# Editing a minibinder against a Curtobacterium protein

The starting design is a 70-residue minibinder that lays its first two helices against its target, ABC-three component system middle component 2 from Curtobacterium.

Target sequence: MRLLGTGLEASLRVMVALDVLQPERHSIDDLMVFDHLCMHSADFDGPESLHPALPLRAADLGARRAQVRTAVELLAHRGLAQLHPAADSIQVMAGLNTRSVVASLRASYLRDYRVRADWVRDGEFISTPERTSATLRDIVSTWSTIEGSIDDSD

Starting design: SEEEKWQEQFIKDLKEAAIDQLKKVKKAKKKDKPKAKPLLRILLDLFLSFAKKYDHNFDIDFKEVRALLR

A model of the two together, with the target as the first chain:
């Protein structure tokens, strides 16, 4: 069920990401890249991946960005994310209760996600907009190389 | 199928976290309740969102919860 993995489950992952990244403010694209690396860390020489390798092709970026935006909106509605407008973007950071909510959860998946989130943060993959853009290109390019030049990569 | 494993794990975790926080609110001293209630409200709202979306049955007494959160 497509909505199963795009809304509520993604909101819990993004909540953990915001907790790890606080007090930093990040764009939706930053969070999209961060979340992808957390789930597929082995593709980038990180810890064992949480999910089977799945493509994130250029044609999929709009849907993935929308998934992350929905997750952020769900969190903000509950006070688990703060939204700060900037000139051409919305910047996102953890809410006041985010740390406490994350600390209350004991699911092994979220603990394993946190390990990857720490690794991604330490790798500085989203430390500047330029790094985020470069990392996103690497994500899309890696899949295109594996499947051969998939036509939608143009 | 893997998403179903994570779904059940998340719902169970949220329920347990909400129940644990409810117990803390009930036991908290009067001066500490205002600090404990926001966390309970958030955990319950997250749990109910997951339970409703996936038709998960639950046995939480909302009359009692509403009174405690007032």
């Amino acid at each position: 069920m497509r909505l199963l993995g795009t809304g509520l489950e993604a909101s819990l992952r993004v909540m953990v990401a915001l907790d790890v990244l606080q007090p930093e403010r990040h764009s939706i694209d930053d969070l999209m890249v961060f979340d992808h690396l957390c789930m597929h860390s082995a593709d980038f020489d990180g810890p064992e991946s949480l999910h089977p390798a799945l493509p994130l092709r250029a044609a999929d970026l709009g849907a993935r960005r929308a998934q992350v935006r929905t997750a952020v909106e769900l969190l903000a509605h509950r006070g688990l994310a703060q939204l700060h407008p900037a000139a051409d973007s919305i910047q996102v950071m953890a809410g006041l209760n985010t740390r406490s909510v994350v600390a209350s959860l004991r699911a092994s998946y979220l603990r394993d996600y946190r390990v990857r989130a720490d690794w991604v943060r330490d790798g500085e993959f989203i430390s500047t907009p330029e790094r985020t853009s470069a990392t996103l290109r690497d994500i899309v390019s890696t899949w295109s190389t594996i499947e051969g030049s998939i036509d939608d990569s143009d | 199928s893997e998403e179903e494993k994570w779904q059940e794990q998340f719902i169970k975790d949220l329920k347990e976290a909400a129940i644990d926080q409810l117990k803390k609110v009930k036991k908290a001293k009067k001066k500490d309740k205002p600090k404990a209630k926001p966390l309970l409200r958030i955990l319950l709202d997250l749990f109910l969102s997951f339970a409703k979306k996936y038709d998960h049955n639950f046995d939480i007494d909302f009359k009692e919860v509403r009174a405690l959160l007032r």

On binder helix 1, Trp6 and Phe10 meet target Tyr109, while Gln9 and Asp13 hydrogen-bond to the target backbone from Arg106 to Tyr109. On helix 2, Leu39 and Ile42 cover target Val101, Asp45 and Ser49 engage target Arg78, and Phe50 lies against target Leu8, Glu9 and Leu12.

All structures and outcomes here come from computation, not from an assay. Each mutant is built from and compared with the best design so far, called the reference, and every edit is to the binder.

## E16Y and L46V

Would I regret ordering E16Y with L46V? Probably; predicted binding gets far worse. In the reference, binder Glu16 forms a salt bridge with target Arg106, and binder Leu46 rests on target Arg78 and Leu80. Tyrosine removes the charge and valine shortens the reach. Either could matter, but the mutant cannot be placed reliably on the target.

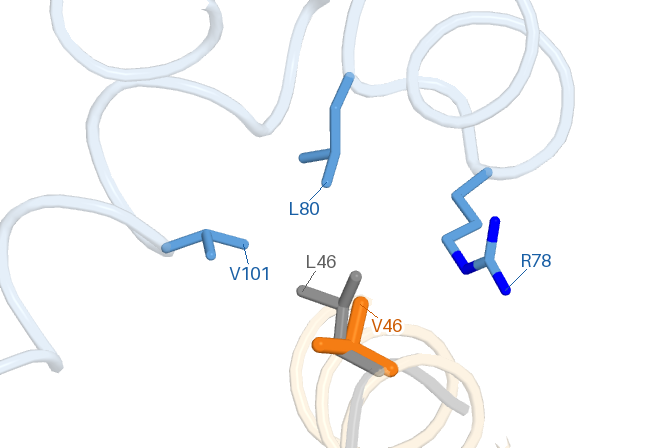
L46V laid onto the reference pose, with the old side chain gray, the new one orange, and target Arg78, Leu80 and Val101 blue. Dashes in these pictures mark polar contacts in a single prediction; the description keeps to bonds found in a majority of the models.

## E16D and S49W

Do E16D and S49W strengthen binding? No, modelled binding gets weaker. The shorter binder Asp16 loses the salt bridge to target Arg106. Binder Trp49 lies against target Leu74 and Arg78, giving up serine's hydrogen bond to that arginine. Binder Gln9 also loses its hydrogen bonds, so the added packing may not repay the polar losses.

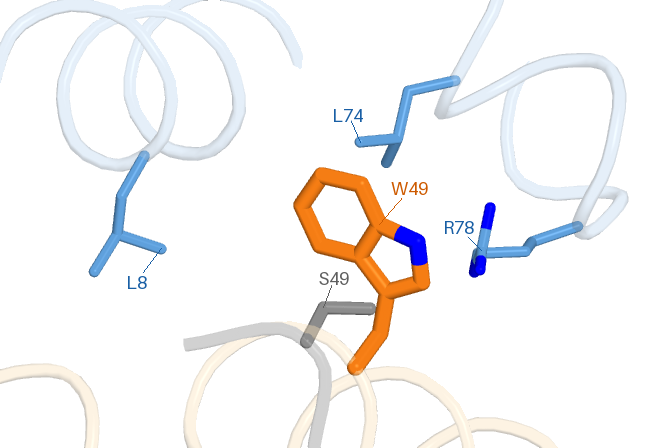
S49W beside target Leu8, Leu74 and Arg78.

## L14V and Y54K

How would you characterise the effect of L14V with Y54K? Very unfavourable: predicted binding suffers badly. Binder Leu14 originally touches target Leu105, and binder Tyr54 hydrogen-bonds to target Glu9. Lysine might seem a natural partner for glutamate, but no dependable arrangement emerges to show such a pairing.

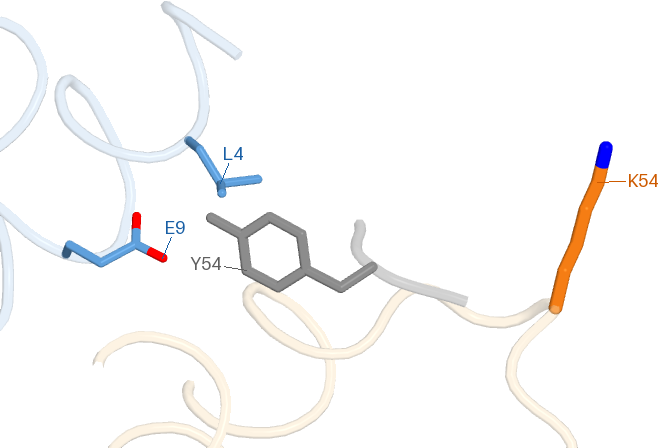
Y54K laid onto the reference pose, near target Leu4 and Glu9.

## E2R, E3K and L43Q

Would E2R, E3K and L43Q be worth keeping? No, computed binding declines steeply, and the binder's placement becomes uncertain. Binder Glu2 and Glu3 only graze the target in the reference, while binder Leu43 sits against target Ser104. The charge reversals cannot be separated from the replacement of a hydrophobic side chain by a polar one.

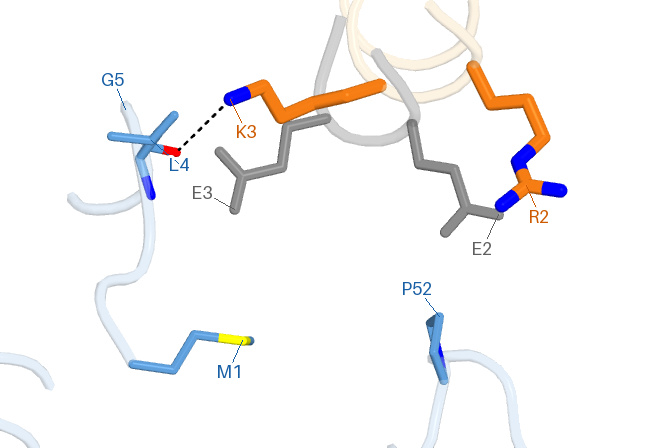
E2R and E3K with target Met1, Leu4, Gly5 and Pro52.

## E3Q, A17Y and K53R

What do E3Q, A17Y and K53R do to affinity? They lower predicted affinity greatly, leaving no trustworthy pose. In the reference, binder Glu3 is peripheral, Lys53 meets target Leu8, and Ala17 fits against target Ser104. Tyrosine may be too large for a space that suits a methyl group, though it is not tested alone.

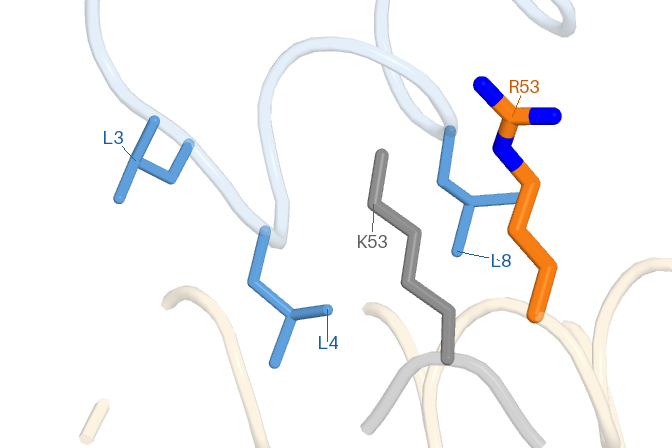
K53R near target Leu3, Leu4 and Leu8.

## D13S

Is D13S something I'd regret ordering? Probably; binding is predicted to get worse. Like aspartate, binder Ser13 hydrogen-bonds to the backbone of target Arg106 and Ala107, but it no longer packs against Leu105 and Arg106. Thinner coverage of this target loop may explain the decline, despite new contacts from binder Glu3 and Trp6.

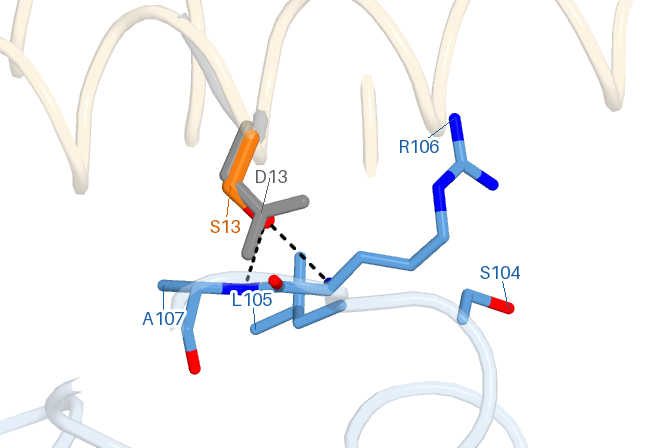
D13S beside target Ser104, Leu105, Arg106 and Ala107.

## E3L and L14W

Do E3L and L14W strengthen binding? No, expected binding gets much weaker, and the new contacts cannot be read with confidence. Binder Glu3 originally just brushes target Met1 and Leu4, whereas binder Leu14 rests on target Leu105. Crowding by the bulky tryptophan is one plausible cause.

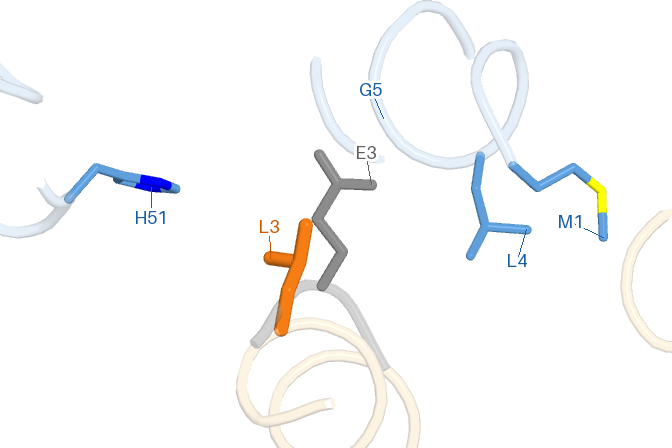
E3L laid onto the reference pose, near target Met1, Leu4, Gly5 and His51.

## E2L and L14K

What is the effect of E2L with L14K? Strongly unfavourable: modelled binding suffers, and the binder finds no convincing position. Binder Glu2 has only a glancing contact with target Pro52 to lose. Suspicion falls more on L14K, which would put a charge where leucine meets the hydrophobic target Leu105.

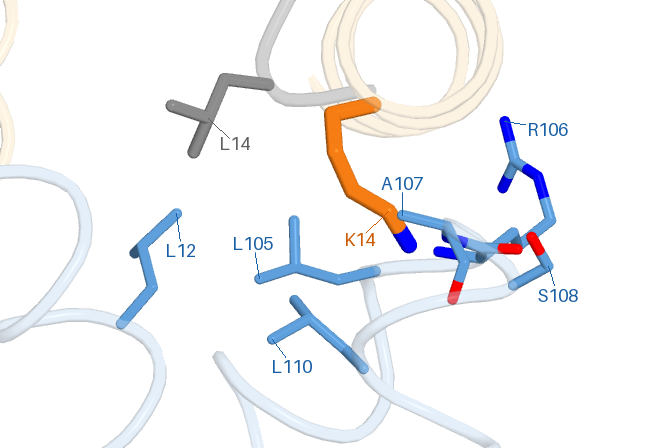
L14K laid onto the reference pose, with target residues including Leu12, Leu105 and Leu110.

## E2L and Q9I

If E2L and Q9I were adopted, would they be worth keeping? Not especially; predicted binding barely changes. Binder Leu2 makes no lasting contact. Binder Ile9 skims target Ala107 and cannot make glutamine's hydrogen bonds to target Ser108 and Tyr109, so those bonds appear dispensable here. Tolerance of E2L also points toward L14K as the previous mutant's problem.

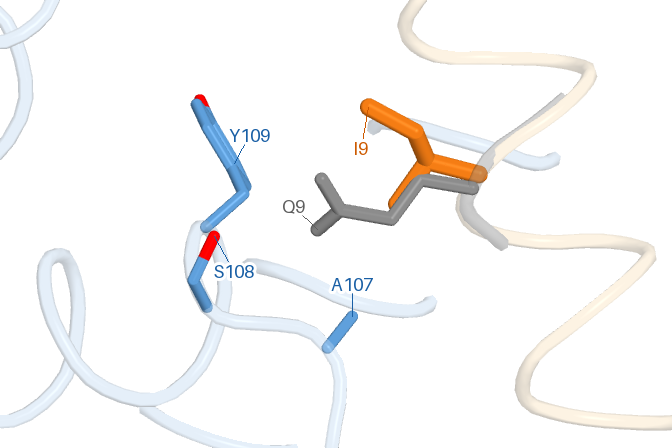
Q9I beside target Ala107, Ser108 and Tyr109.

## Q7M, A17G and K53R

What happens to affinity with Q7M, A17G and K53R? Computed affinity falls sharply. Binder Met7 gains packing against target Leu4 and Glu9, and binder Arg53 adds target Thr6. However, binder Gly17 hardly reaches target Ser104, and binder Gln9 loses its hydrogen bonds. Glycine removes a methyl group and tends to loosen helices, which may outweigh the gains.

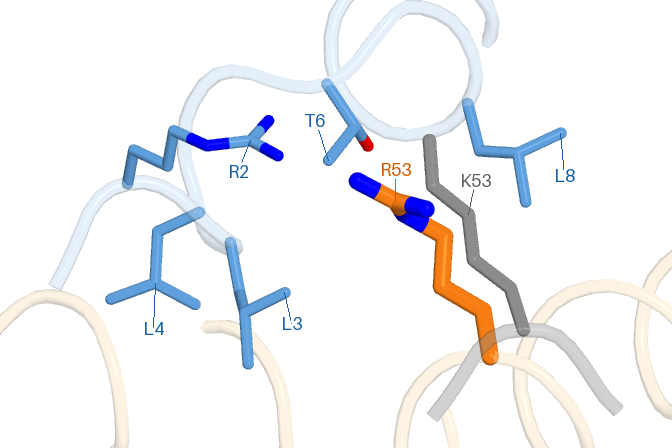
K53R with target Arg2, Leu3, Leu4, Thr6 and Leu8.

## W6T

Would I regret ordering W6T? Not really; predicted binding is essentially unchanged. Binder Trp6 leans on target Tyr109, while the smaller threonine holds no steady contact. The large ring apparently contributes little. The starting design remains the reference.

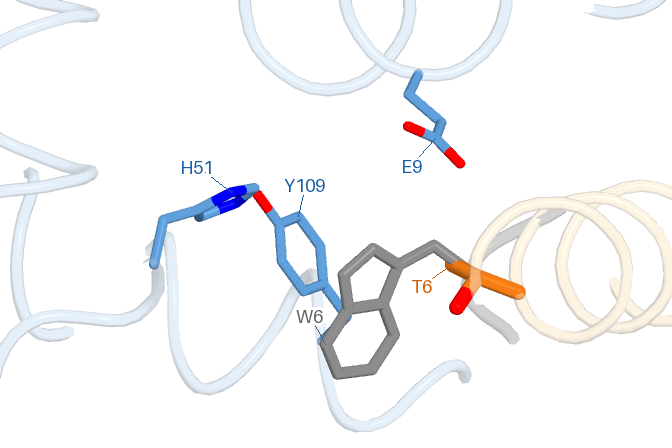
W6T near target Glu9, His51 and Tyr109.

## D45S

Does D45S strengthen binding? Yes, it strengthens modelled binding. Binder Asp45 packs against target Arg78 and forms a salt bridge with it; serine offers a hydrogen bond instead. Elsewhere, binder Trp6 gains target His51 and binder Lys53 gains target Thr6, while binder Asp20 loses its salt bridge to target Arg106.

The contacts do not clearly explain the gain, though a neutral hydroxyl may cost less to remove from water than a carboxylate. D45S is carried forward in the new reference.

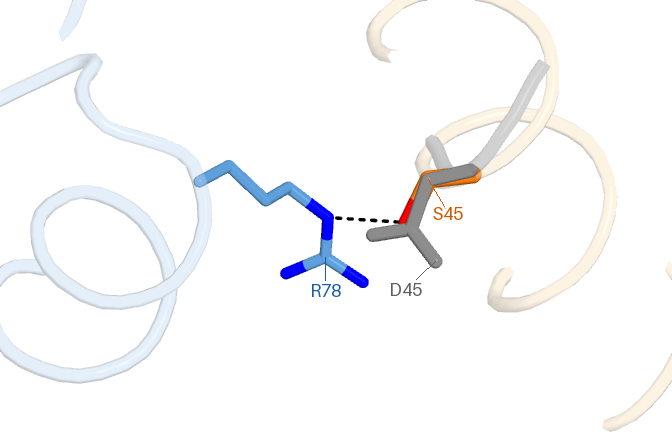
D45S beside target Arg78.

## L14V

How would you characterise L14V on its own? Unfavourable: predicted binding suffers. Both binder Leu14 in this reference and its replacement touch target Leu12 and Leu105 only lightly, so the contacts give no explanation. Valine's branching near the backbone may suit the helix less well. Together with the tryptophan and lysine mutants, this suggests a preference for leucine's shape and hydrophobicity.

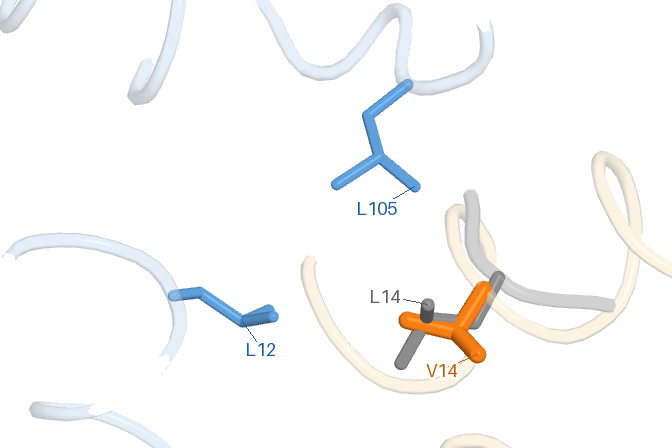
L14V near target Leu12 and Leu105.

## W6Y, D13S and F62I

Would W6Y, D13S and F62I be worth keeping? Yes, computed binding improves with them. Binder Tyr6 keeps target His51 and Tyr109 but drops Leu4 and Glu9. Binder Ser13 preserves the backbone hydrogen bonds with less packing, while binder Phe10 and Leu14 settle against target Ala107 and Leu105, respectively. Position 62, on binder helix 3, has no stable target contact before or after.

D13S alone hurts the starting design, so its effect may depend on context, or the other edits may outweigh it. All three enter the reference.

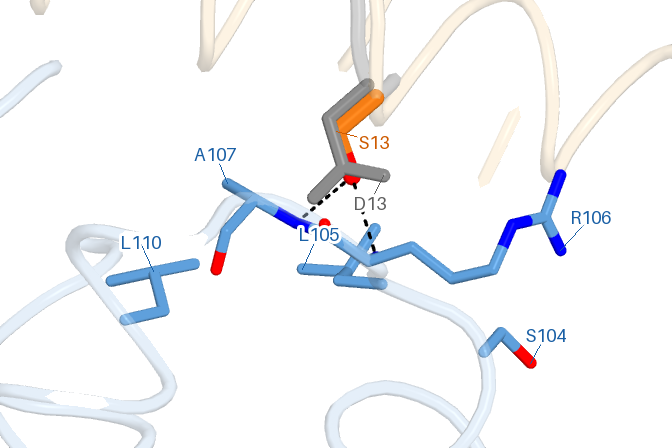
D13S with target Ser104, Leu105, Arg106, Ala107 and Leu110.

## F10L and K53E

What do F10L and K53E do to affinity? They leave predicted affinity about the same. Binder Leu10 loses target Ala107 but still meets Glu9, Leu12, Tyr109 and Leu110, so this patch may not require a ring. Binder Glu53 lies on target Leu8 as lysine does, suggesting that its carbon chain matters more than its charge. Neither edit is kept.

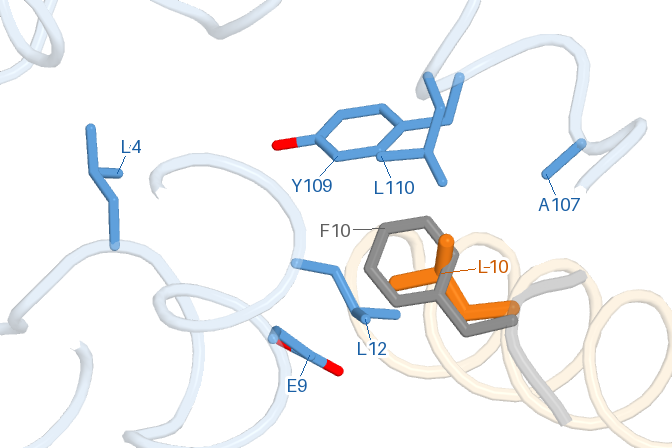
F10L among target Leu4, Glu9, Leu12, Ala107, Tyr109 and Leu110.

## Y6I, F10L and Y54H

Are Y6I, F10L and Y54H edits I'd regret ordering? Not really; expected binding hardly moves. Binder Ile6 retains target Tyr109 but not His51, and binder Leu10 trades target Ala107 for Leu8. Binder His54 loses tyrosine's hydrogen bond to target Glu9, and binder Ser13 and Ser49 also shed hydrogen bonds. New packing, including binder Leu46 on target Leu80, may compensate. The reference stays.

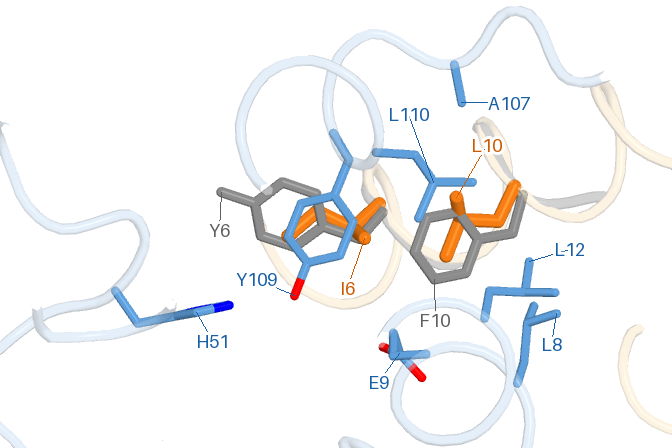
F10L and Y6I with target residues including Leu8, Leu12, His51 and Tyr109.

## Y6F, S13F and F50K

Do Y6F, S13F and F50K strengthen binding? No, predicted binding gets far weaker, with no reliable docking. Y6F removes only a hydroxyl near target His51 and Tyr109, so the other edits are likelier causes. S13F replaces a small hydrogen-bonding partner of the target loop with a bulky ring, and F50K brings charge to a patch containing target Leu8 and Leu12.

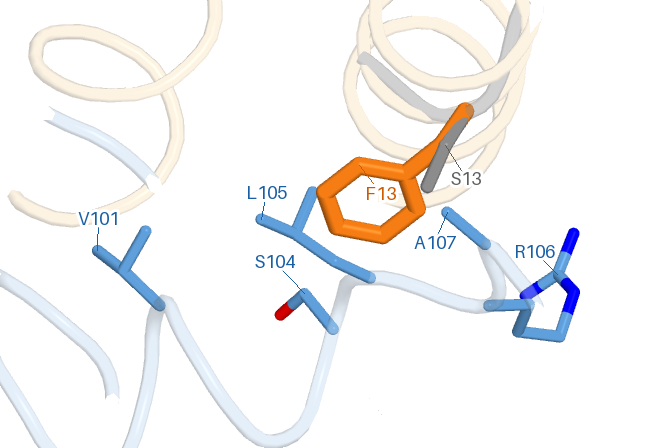
S13F laid onto the reference pose, near target Val101, Ser104, Leu105, Arg106 and Ala107.

## Q7H and K30G

What is the effect of Q7H with K30G? Favourable: modelled binding improves. Binder His7 only grazes target Glu9, as glutamine does, and binder loop position 30 makes no sustained contact either way. The benefit may be indirect: binder Glu3 now meets target Glu9 and forms a salt bridge with target Arg13, while binder Glu2 replaces Tyr6 against target His51. Neither edit can be credited alone, and both are carried forward.

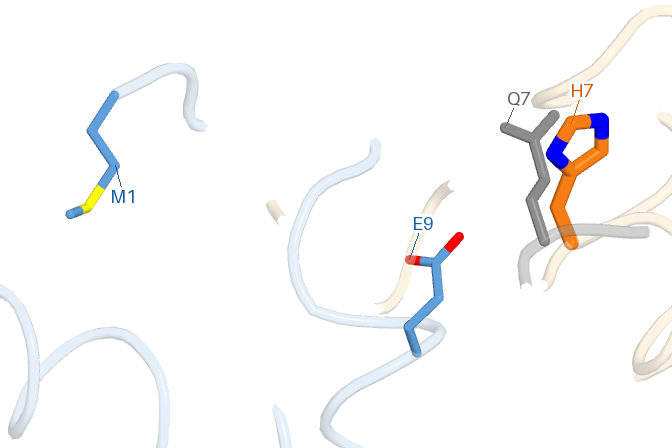
Q7H near target Met1 and Glu9.

## L39R and L46T

If L39R and L46T were adopted, would they be worth keeping? No, predicted binding declines severely. Binder Arg39 keeps target Ser100 but loses Val101, and binder Thr46 scarcely reaches target Arg78. Binder Ile42 also leaves target Val101, and the salt bridge to target Arg13 disappears. Despite some new packing elsewhere, polar replacements seem poorly suited to this hydrophobic face of helix 2.

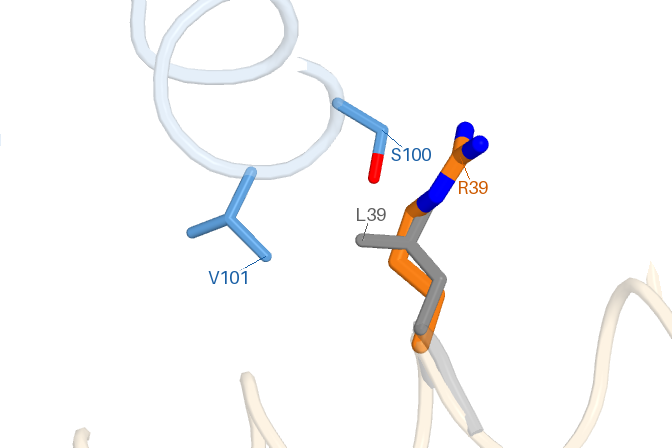
L39R beside target Ser100 and Val101.

## The resulting design and what the target wants

The best design carries W6Y, Q7H, D13S, K30G, D45S and F62I. It is predicted to bind far better than the start, with a confidently modelled interface.

Final design: SEEEKYHEQFIKSLKEAAIDQLKKVKKAKGKDKPKAKPLLRILLSLFLSFAKKYDHNFDIDIKEVRALLR

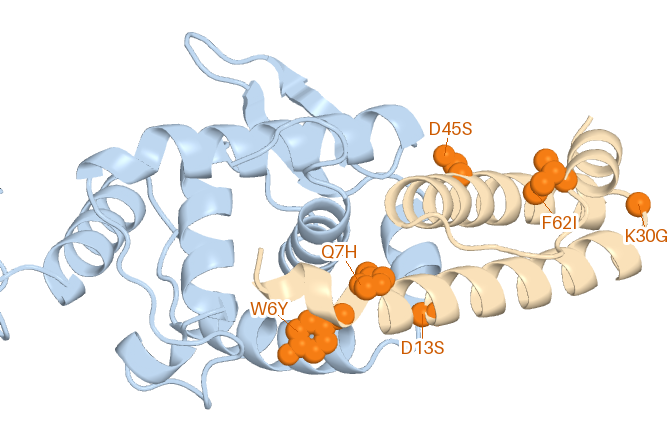
The final complex, with the target pale blue, the binder pale orange, and side chains that differ from the start as orange spheres.

On binder helix 1, the predictions favour a hydrophobic residue at position 10, phenylalanine or apparently leucine, against target Leu12, Tyr109 and Leu110. They favour leucine at 14 near target Leu105, and a small hydrogen-bonding side chain at 13 for the backbone of target Arg106 and Ala107, with serine succeeding only alongside other edits. Binder Ala17 against target Ser104 and binder Glu16 paired with target Arg106 look worth preserving, although that evidence comes from combined edits.

On binder helix 2, they favour keeping Leu39, Ile42, Leu43, Leu46 and Phe50 as a hydrophobic face running from target Val101 to Leu8. Small hydroxyl groups at binder positions 45 and 49 suit target Arg78, and serine at 45 is the only gain traced to a single edit. Binder positions 6, 9 and 53 appear more forgiving.

The predictions argue against valine at binder position 14 and, less directly, against bulky rings at 13, 14, 17 or 49, glycine at 17, and charged or polar residues at 14 or on the hydrophobic face of helix 2.